# Side-chain swaps in a minibinder against a DUF1871 protein

The target was the DUF1871 domain-containing protein from Paenibacillus sambharensis.

Target sequence: MQEHHVNYKRKVIQWRYIVQREIITQIINDWDPIGLLDSGAPIDEYDLEIEEILLNMNTGTDDIELANIIYKSFKDKMGLSLNKLACLKYAMEISGAIQLSQ

Starting binder: MTLREFLRALAPGLSDADIDAVAEALDLFFAGDGSAPDYTPEDYDRADPNGNDPGYYNYDPEAAAIIVAYARRHVERRRERARRQ

Folding the sequences together gives this model.
Amino acid sequence: MQEHHVNYKRKVIQWRYIVQREIITQIINDWDPIGLLDSGAPIDEYDLEIEEILLNMNTGTDDIELANIIYKSFKDKMGLSLNKLACLKYAMEISGAIQLSQ
Amino acid sequence: MTLREFLRALAPGLSDADIDAVAEALDLFFAGDGSAPDYTPEDYDRADPNGNDPGYYNYDPEAAAIIVAYARRHVERRRERARRQ
């Protein structure tokens, strides 16, 4: 009985990670904040920034916090300062899509 | 128009407490604190009307839309937390 509950919760947690990663990847790549994908970079060009975003967010992260995480991930990984309003816009898209997936 | 006046006019349904929380969060986000990512000078210059009105949301309709969307999501998330309890 307890063994069944633990296996169910592990599957739900694994699905949430997979879904969140896919959502963030889709939104970041569609946004293409630096234009690298449009310029011919491979589809995984932003994967380091995406992984950093996933690492720093949690269930309590609000939209401003997520916008700061996005901004910092691109600053730290690429040395570039993204537009903060755009970071907030796409943070809200990510947060909204994650909420809808649950 | 100030950010608080803007929110009161364009995001109806926000309480004064919600307006204050939203405005403070946005002010801190754009200002930075030395340990957080700085906004770029281009973001500030784009939103700053040539010395006449510092309210970038009055000047840039895309910035205004983003701010209103954030304010509405703030209220919805607060209501959602209340419904779950």

Every structure and every verdict on binding here was computed, and none was measured.

## 1. Tyrosine 70 to lysine

Binder Tyr70, on helix 4, lay against the target's Asp63, Ile64, Leu88 and Met92. Swapping it for lysine sharply reduced predicted binding. The model could not place this mutant reliably, probably because a flexible, charged chain was a poor substitute for a ring on that largely hydrophobic patch.

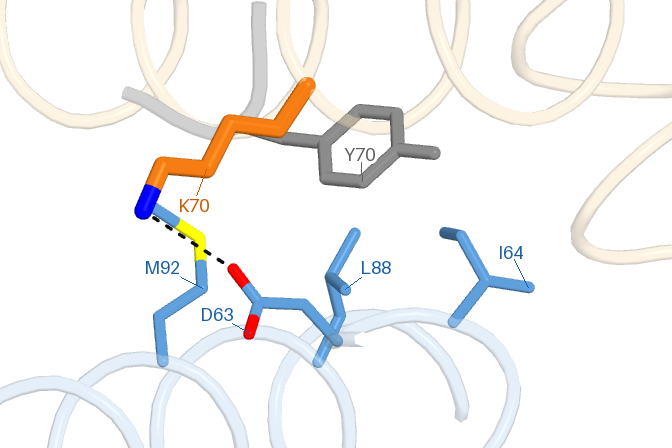
Tyrosine 70 to lysine, with the old side chain gray, the new one orange, and target Asp63, Ile64, Leu88 and Met92 blue. Throughout, dashed lines are the polar contacts of just the one model drawn; the text counts only contacts that most of the models share.

## 2. Alanine 63 to leucine, tyrosine 70 to leucine

On binder helix 4, Ala63 grazed target Leu85 and Tyr70 covered the hydrophobic patch. The double mutant was far less likely to bind, by the model. Leu63 met Leu85 and Leu70 kept the tyrosine's partners, but the binder shifted, taking its Ala69 and Arg73 off target Met92. Hydrophobicity alone seemed insufficient, although either swap could have spoiled the fit.

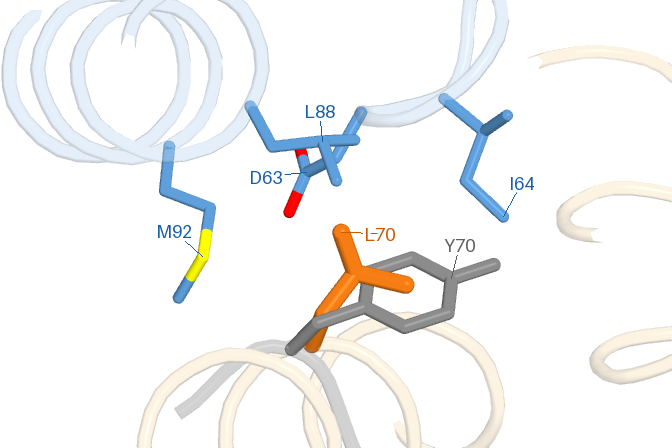
Tyrosine 70 to leucine, beside target Asp63, Ile64, Leu88 and Met92.

## 3. Tyrosine 70 to tryptophan, arginine 73 to alanine

A turn beyond Tyr70 and its patch, binder Arg73 formed a salt bridge with target Asp63 and leaned on Met92. Predicted binding fell steeply with both replaced. In a shifted pose, Trp70 kept the hydrophobic partners but lost Asp63, and Ala73 made no lasting contact. The missing bridge, the bulkier ring or both may have been responsible.

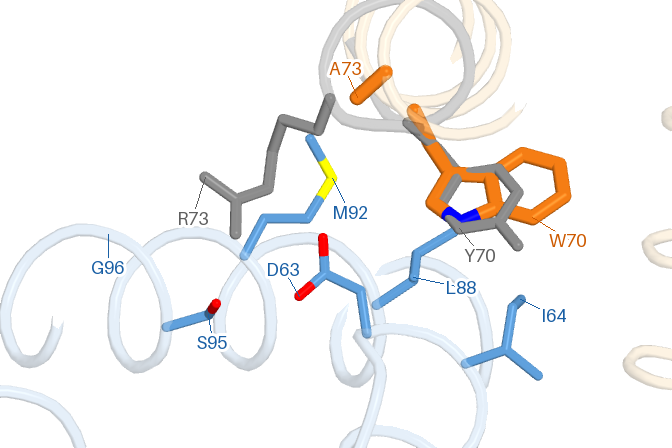
Tyrosine 70 to tryptophan and arginine 73 to alanine, near target Asp63, Ile64, Leu88 and Met92.

## 4. Arginine 73 to glutamate

This swap reversed the charge of the binder residue bridging to target Asp63. Predicted binding was reduced. Glu73 still touched target Met92, but the pose moved, and repulsion from the nearby Asp63 was the likely cost.

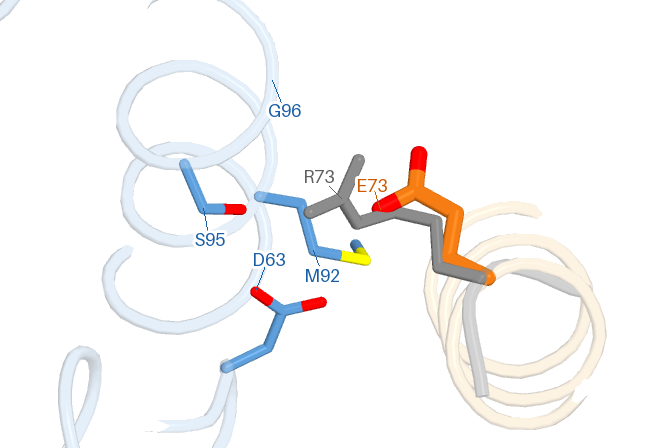
Arginine 73 to glutamate, with target Asp63, Met92, Ser95 and Gly96.

## 5. Phenylalanine 29 to lysine, tyrosine 39 to tryptophan

Binder Phe29, on helix 2, nestled among target Ile64, Ala67, Asn68, Lys84 and Leu88, with a backbone hydrogen bond to Lys84. Binder Tyr39, in a loop, also rested on Lys84. The model rated the mutant much less likely to bind. The binder repositioned, Lys29 formed salt bridges with target Asp62 and Glu65, and Trp39 only brushed Lys84. The new bridges apparently could not repay the lost aromatic packing.

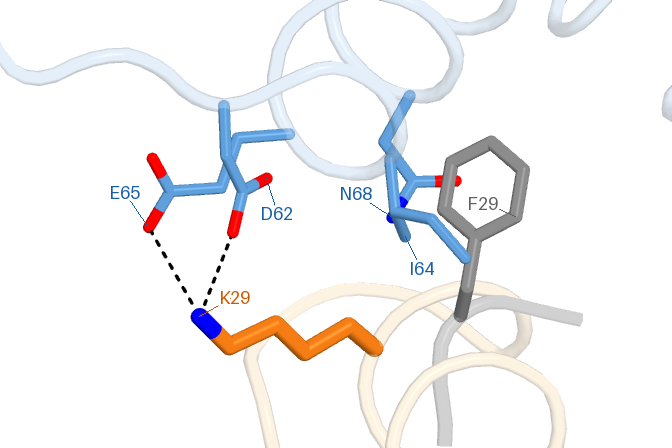
Phenylalanine 29 to lysine, with the old binder laid onto the new pose, near target Asp62, Ile64, Glu65 and Asn68.

## 6. Alanine 25 to arginine, aspartate 43 to asparagine

Binder Ala25, on helix 2, skimmed target Ile64, while the loop residue Asp43 hydrogen-bonded to target Asn83. Predicted binding was essentially unchanged, so the starting design stayed. Arg25 gained a salt bridge to target Asp62 and Asn43 lost the hydrogen bond. These may have cancelled, or neither mattered much.

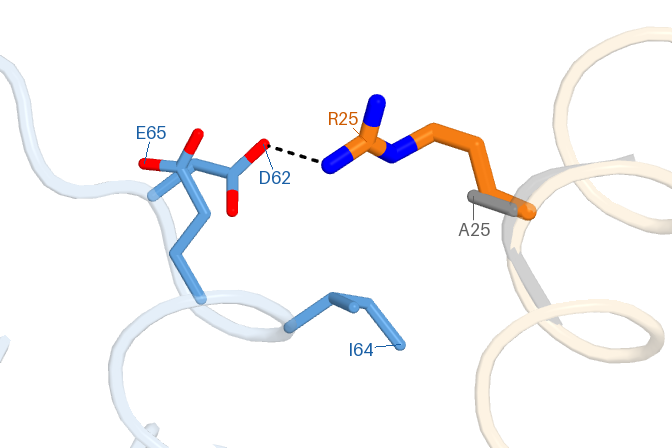
Alanine 25 to arginine, beside target Asp62, Ile64 and Glu65.

## 7. Alanine 36 to aspartate

Ala36 sat in a binder loop with no persistent hold on the target. Aspartate improved predicted binding, and this became the best design so far. Asp36 made only glancing contact with target Tyr71, too little to explain the gain.

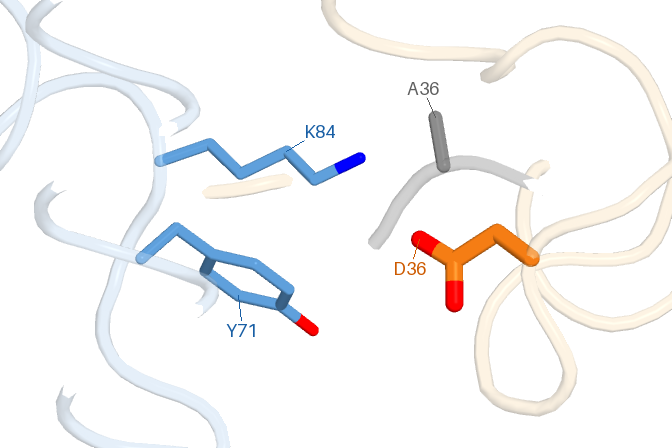
Alanine 36 to aspartate, with target Tyr71 and Lys84.

## 8. Phenylalanine 29 to lysine, aspartate 36 to glutamate

Binder Phe29 filled its site between target Ile64 and Lys84, and the newly adopted Asp36 grazed target Tyr71. Replacing both greatly reduced predicted binding. No dependable pose emerged. Losing the ring was the natural suspect, as in mutant 5, though Lys29 was never tested alone.

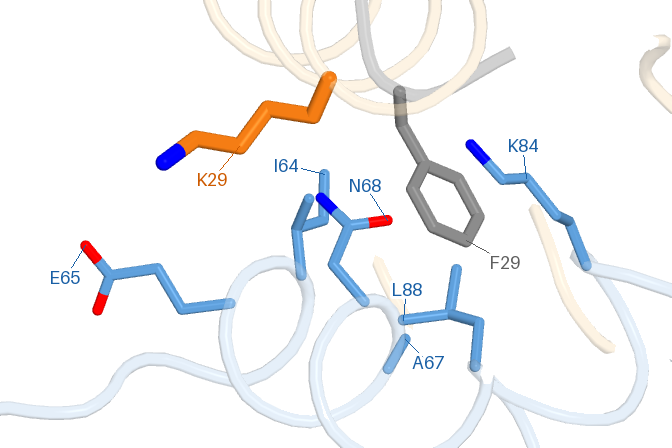
Phenylalanine 29 to lysine, among target Ile64, Ala67, Asn68, Lys84 and Leu88.

## 9. Alanine 69 to leucine

Ala69, on binder helix 4, touched target Met92. With leucine the design was about as likely to bind, by the model, and the swap was dropped. Leu69 reached only the same methionine, so its extra bulk seemed to add little.

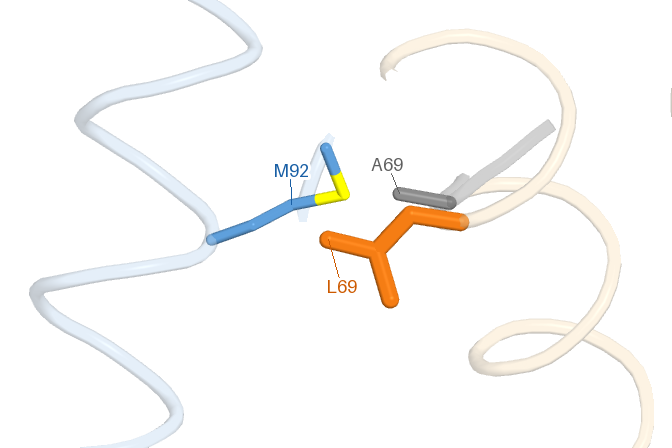
Alanine 69 to leucine, beside target Met92.

## 10. Phenylalanine 29 to tyrosine, tyrosine 59 to phenylalanine

Binder Phe29 occupied its usual site, whereas Tyr59, on helix 3, had no regular target partner. Predicted binding hardly moved, and neither swap was kept. Tyr29 lost target Leu88 but retained the other partners and added a hydrogen bond to the Lys84 backbone, suggesting that the site tolerated a similar ring.

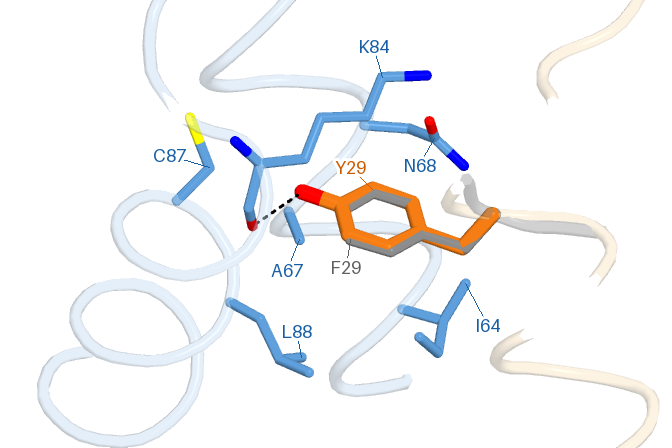
Phenylalanine 29 to tyrosine, among target Ile64, Ala67, Asn68, Lys84, Cys87 and Leu88.

## 11. Leucine 10 to arginine, glycine 55 to tyrosine

Neither Leu10, on binder helix 1, nor Gly55, on helix 3, consistently touched the target. The mutant was more likely to bind, by the model, and both swaps joined Asp36 in the best design so far. The new residues also stayed off the interface, although binder Ile67 now met target Leu85. The contacts left the gain largely unexplained; an indirect effect on the fold was possible.

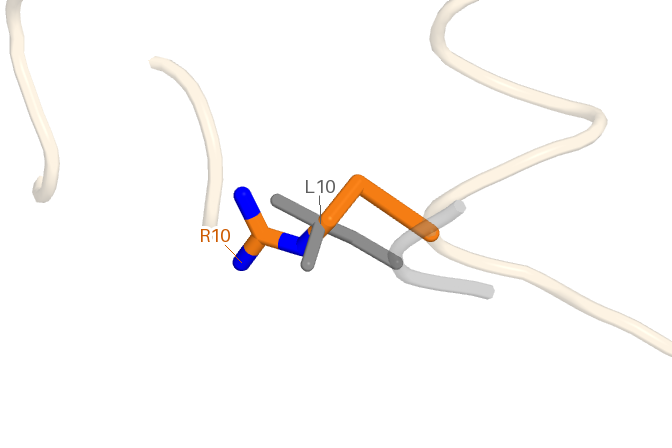
Leucine 10 to arginine, with no target residue near enough to draw.

## 12. Leucine 26 to phenylalanine, phenylalanine 29 to isoleucine

On binder helix 2, Leu26 lightly touched target Ile64 and Leu88, while Phe29 lay against Ile64, Ala67, Asn68 and Lys84. Moving the ring back a turn reduced predicted binding severely. Phe26 engaged Leu88, but Ile29 missed Ala67 and Asn68. Perhaps the branched chain underfilled the site, or the new ring crowded its surroundings.

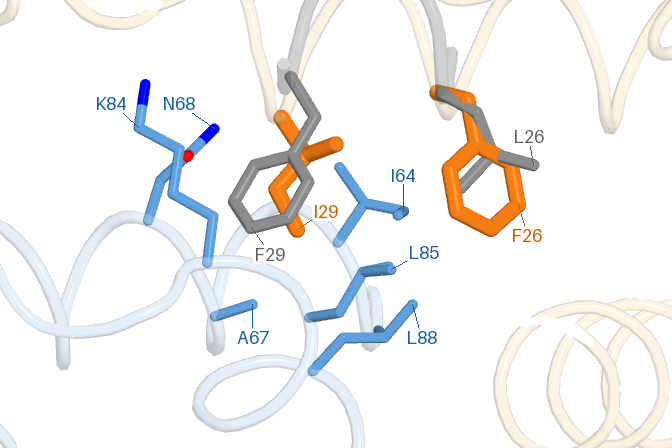
Leucine 26 to phenylalanine and phenylalanine 29 to isoleucine, with target Ile64, Ala67, Asn68, Lys84 and Leu88.

## 13. Isoleucine 66 to valine, tyrosine 70 to tryptophan

Binder Ile66, on helix 4, contacted target Leu85, Leu88 and Lys89, adjoining the patch under Tyr70. By the model, this mutant was less likely to bind. Trp70 kept the tyrosine's partners, but Val66 fell short of Leu85, and binder Ala69 left target Met92. Shrinking one side chain while enlarging the other may have seated the helix less evenly.

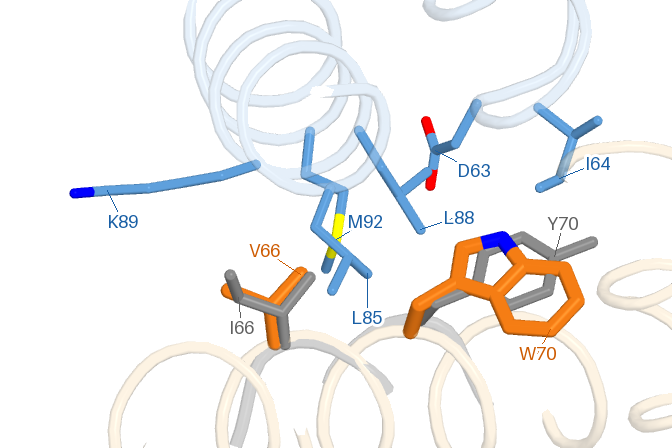
Isoleucine 66 to valine and tyrosine 70 to tryptophan, against target Asp63, Ile64, Leu85, Leu88, Lys89 and Met92.

## 14. Aspartate 53 to glutamate, alanine 69 to glutamate

The binder's loop residue Asp53 had no stable target contact, and Ala69 rested on target Met92. Predicted binding improved, and both glutamates entered the best design so far. Glu53 remained unengaged and Glu69 still touched Met92. Elsewhere, binder Asp36 settled against target Tyr71 and hydrogen-bonded to Ser81, while binder Tyr44 bonded to target Asn83. Better seating of that loop may have helped, but neither swap could be credited alone.

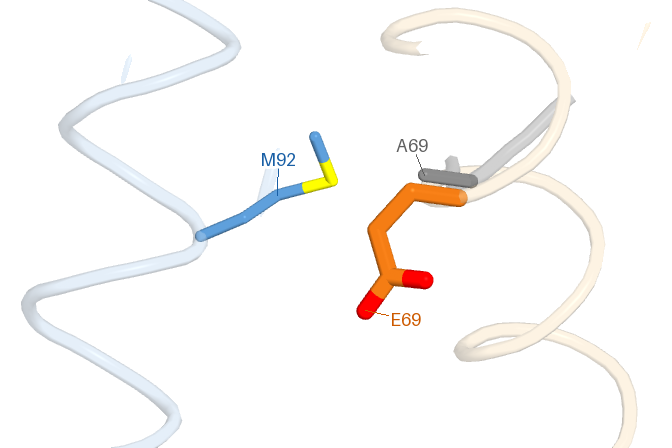
Alanine 69 to glutamate, beside target Met92.

## 15. Phenylalanine 29 to leucine, glutamate 62 to glutamine

Binder Phe29 still spanned target Ile64, Ala67, Asn68 and Lys84, and Glu62, on helix 4, formed a salt bridge with target Lys89. These swaps brought a large reduction in predicted binding. Leu29 reached Leu88 but lost Ala67 and Asn68, as isoleucine had, and neutral Gln62 scarcely met Lys89. Both the ring and the bridge plausibly mattered.

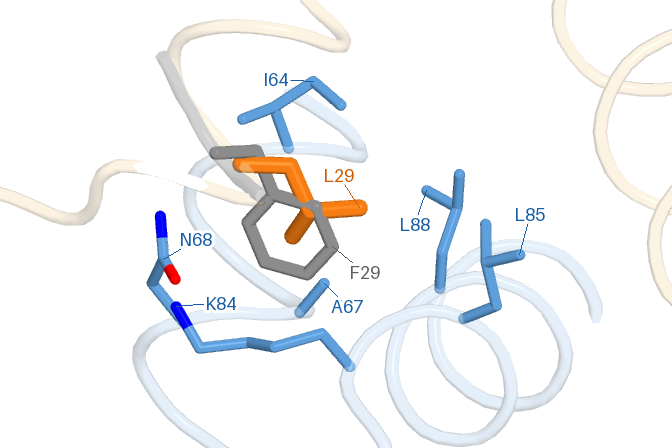
Phenylalanine 29 to leucine, among target Ile64, Ala67, Asn68, Lys84 and Leu88.

## 16. Tyrosine 56 to glutamate, arginine 77 to lysine

Tyr56, on binder helix 3, covered target Leu85, while Arg77, on helix 4, paired with target Asp63. The model judged the mutant less likely to bind. Lys77 preserved the salt bridge, but Glu56 left Leu85, and binder Asp36 and Tyr44 lost packing against target Lys75 and Lys84, respectively. Removing the tyrosine seemed the likelier cause, though the swaps were not separated.

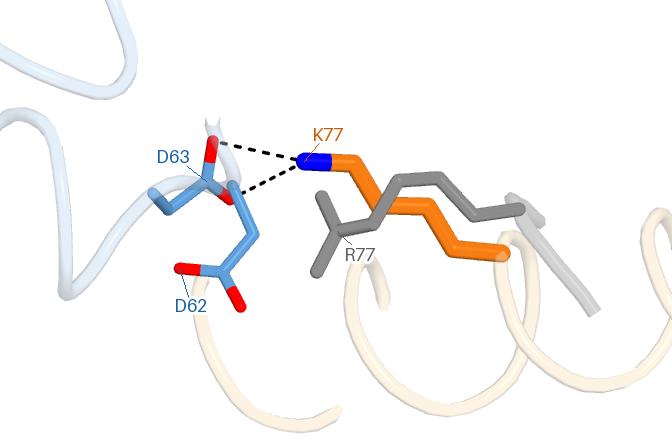
Arginine 77 to lysine, near target Asp62 and Asp63.

## The resulting design and what the target wanted

Mutant 14 was the best overall, and far more likely to bind than the start, by the model. It carried Arg10, Asp36, Glu53, Tyr55 and Glu69.

Final binder: MTLREFLRARAPGLSDADIDAVAEALDLFFAGDGSDPDYTPEDYDRADPNGNEPYYYNYDPEAAAIIVEYARRHVERRRERARRQ

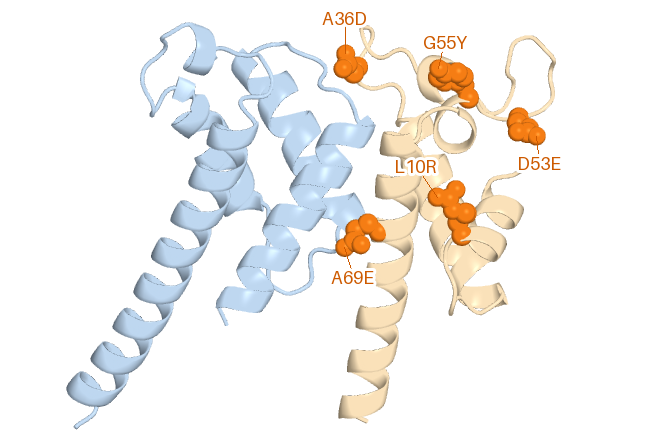
The whole final complex, with the target pale blue, the binder pale orange and the side chains that differ from the start as orange spheres.

The predictions favored an aromatic core over the target's Ile64, Leu85, Leu88 and Met92. On the binder, that meant phenylalanine or tyrosine at 29 and tyrosine at 70, supported by Phe30, Tyr56 and Ile66.

Around this core they favored complementary charges: positive residues at binder 73 and 77 facing target Asp63, Glu62 facing target Lys89, and Asp36 and Asp38 facing target Lys75. Binder Asp36 and Tyr44 added hydrogen bonds along the rim, and position 69 accepted varied side chains.

The changes to avoid were lysine at 70 and an acid at 73. Mutants with a non-aromatic residue at 29, or leucine or tryptophan at 70, also fared worse, though always alongside another swap. Every predicted gain left the aromatic core intact and came from swaps at the edge of the interface or beyond it.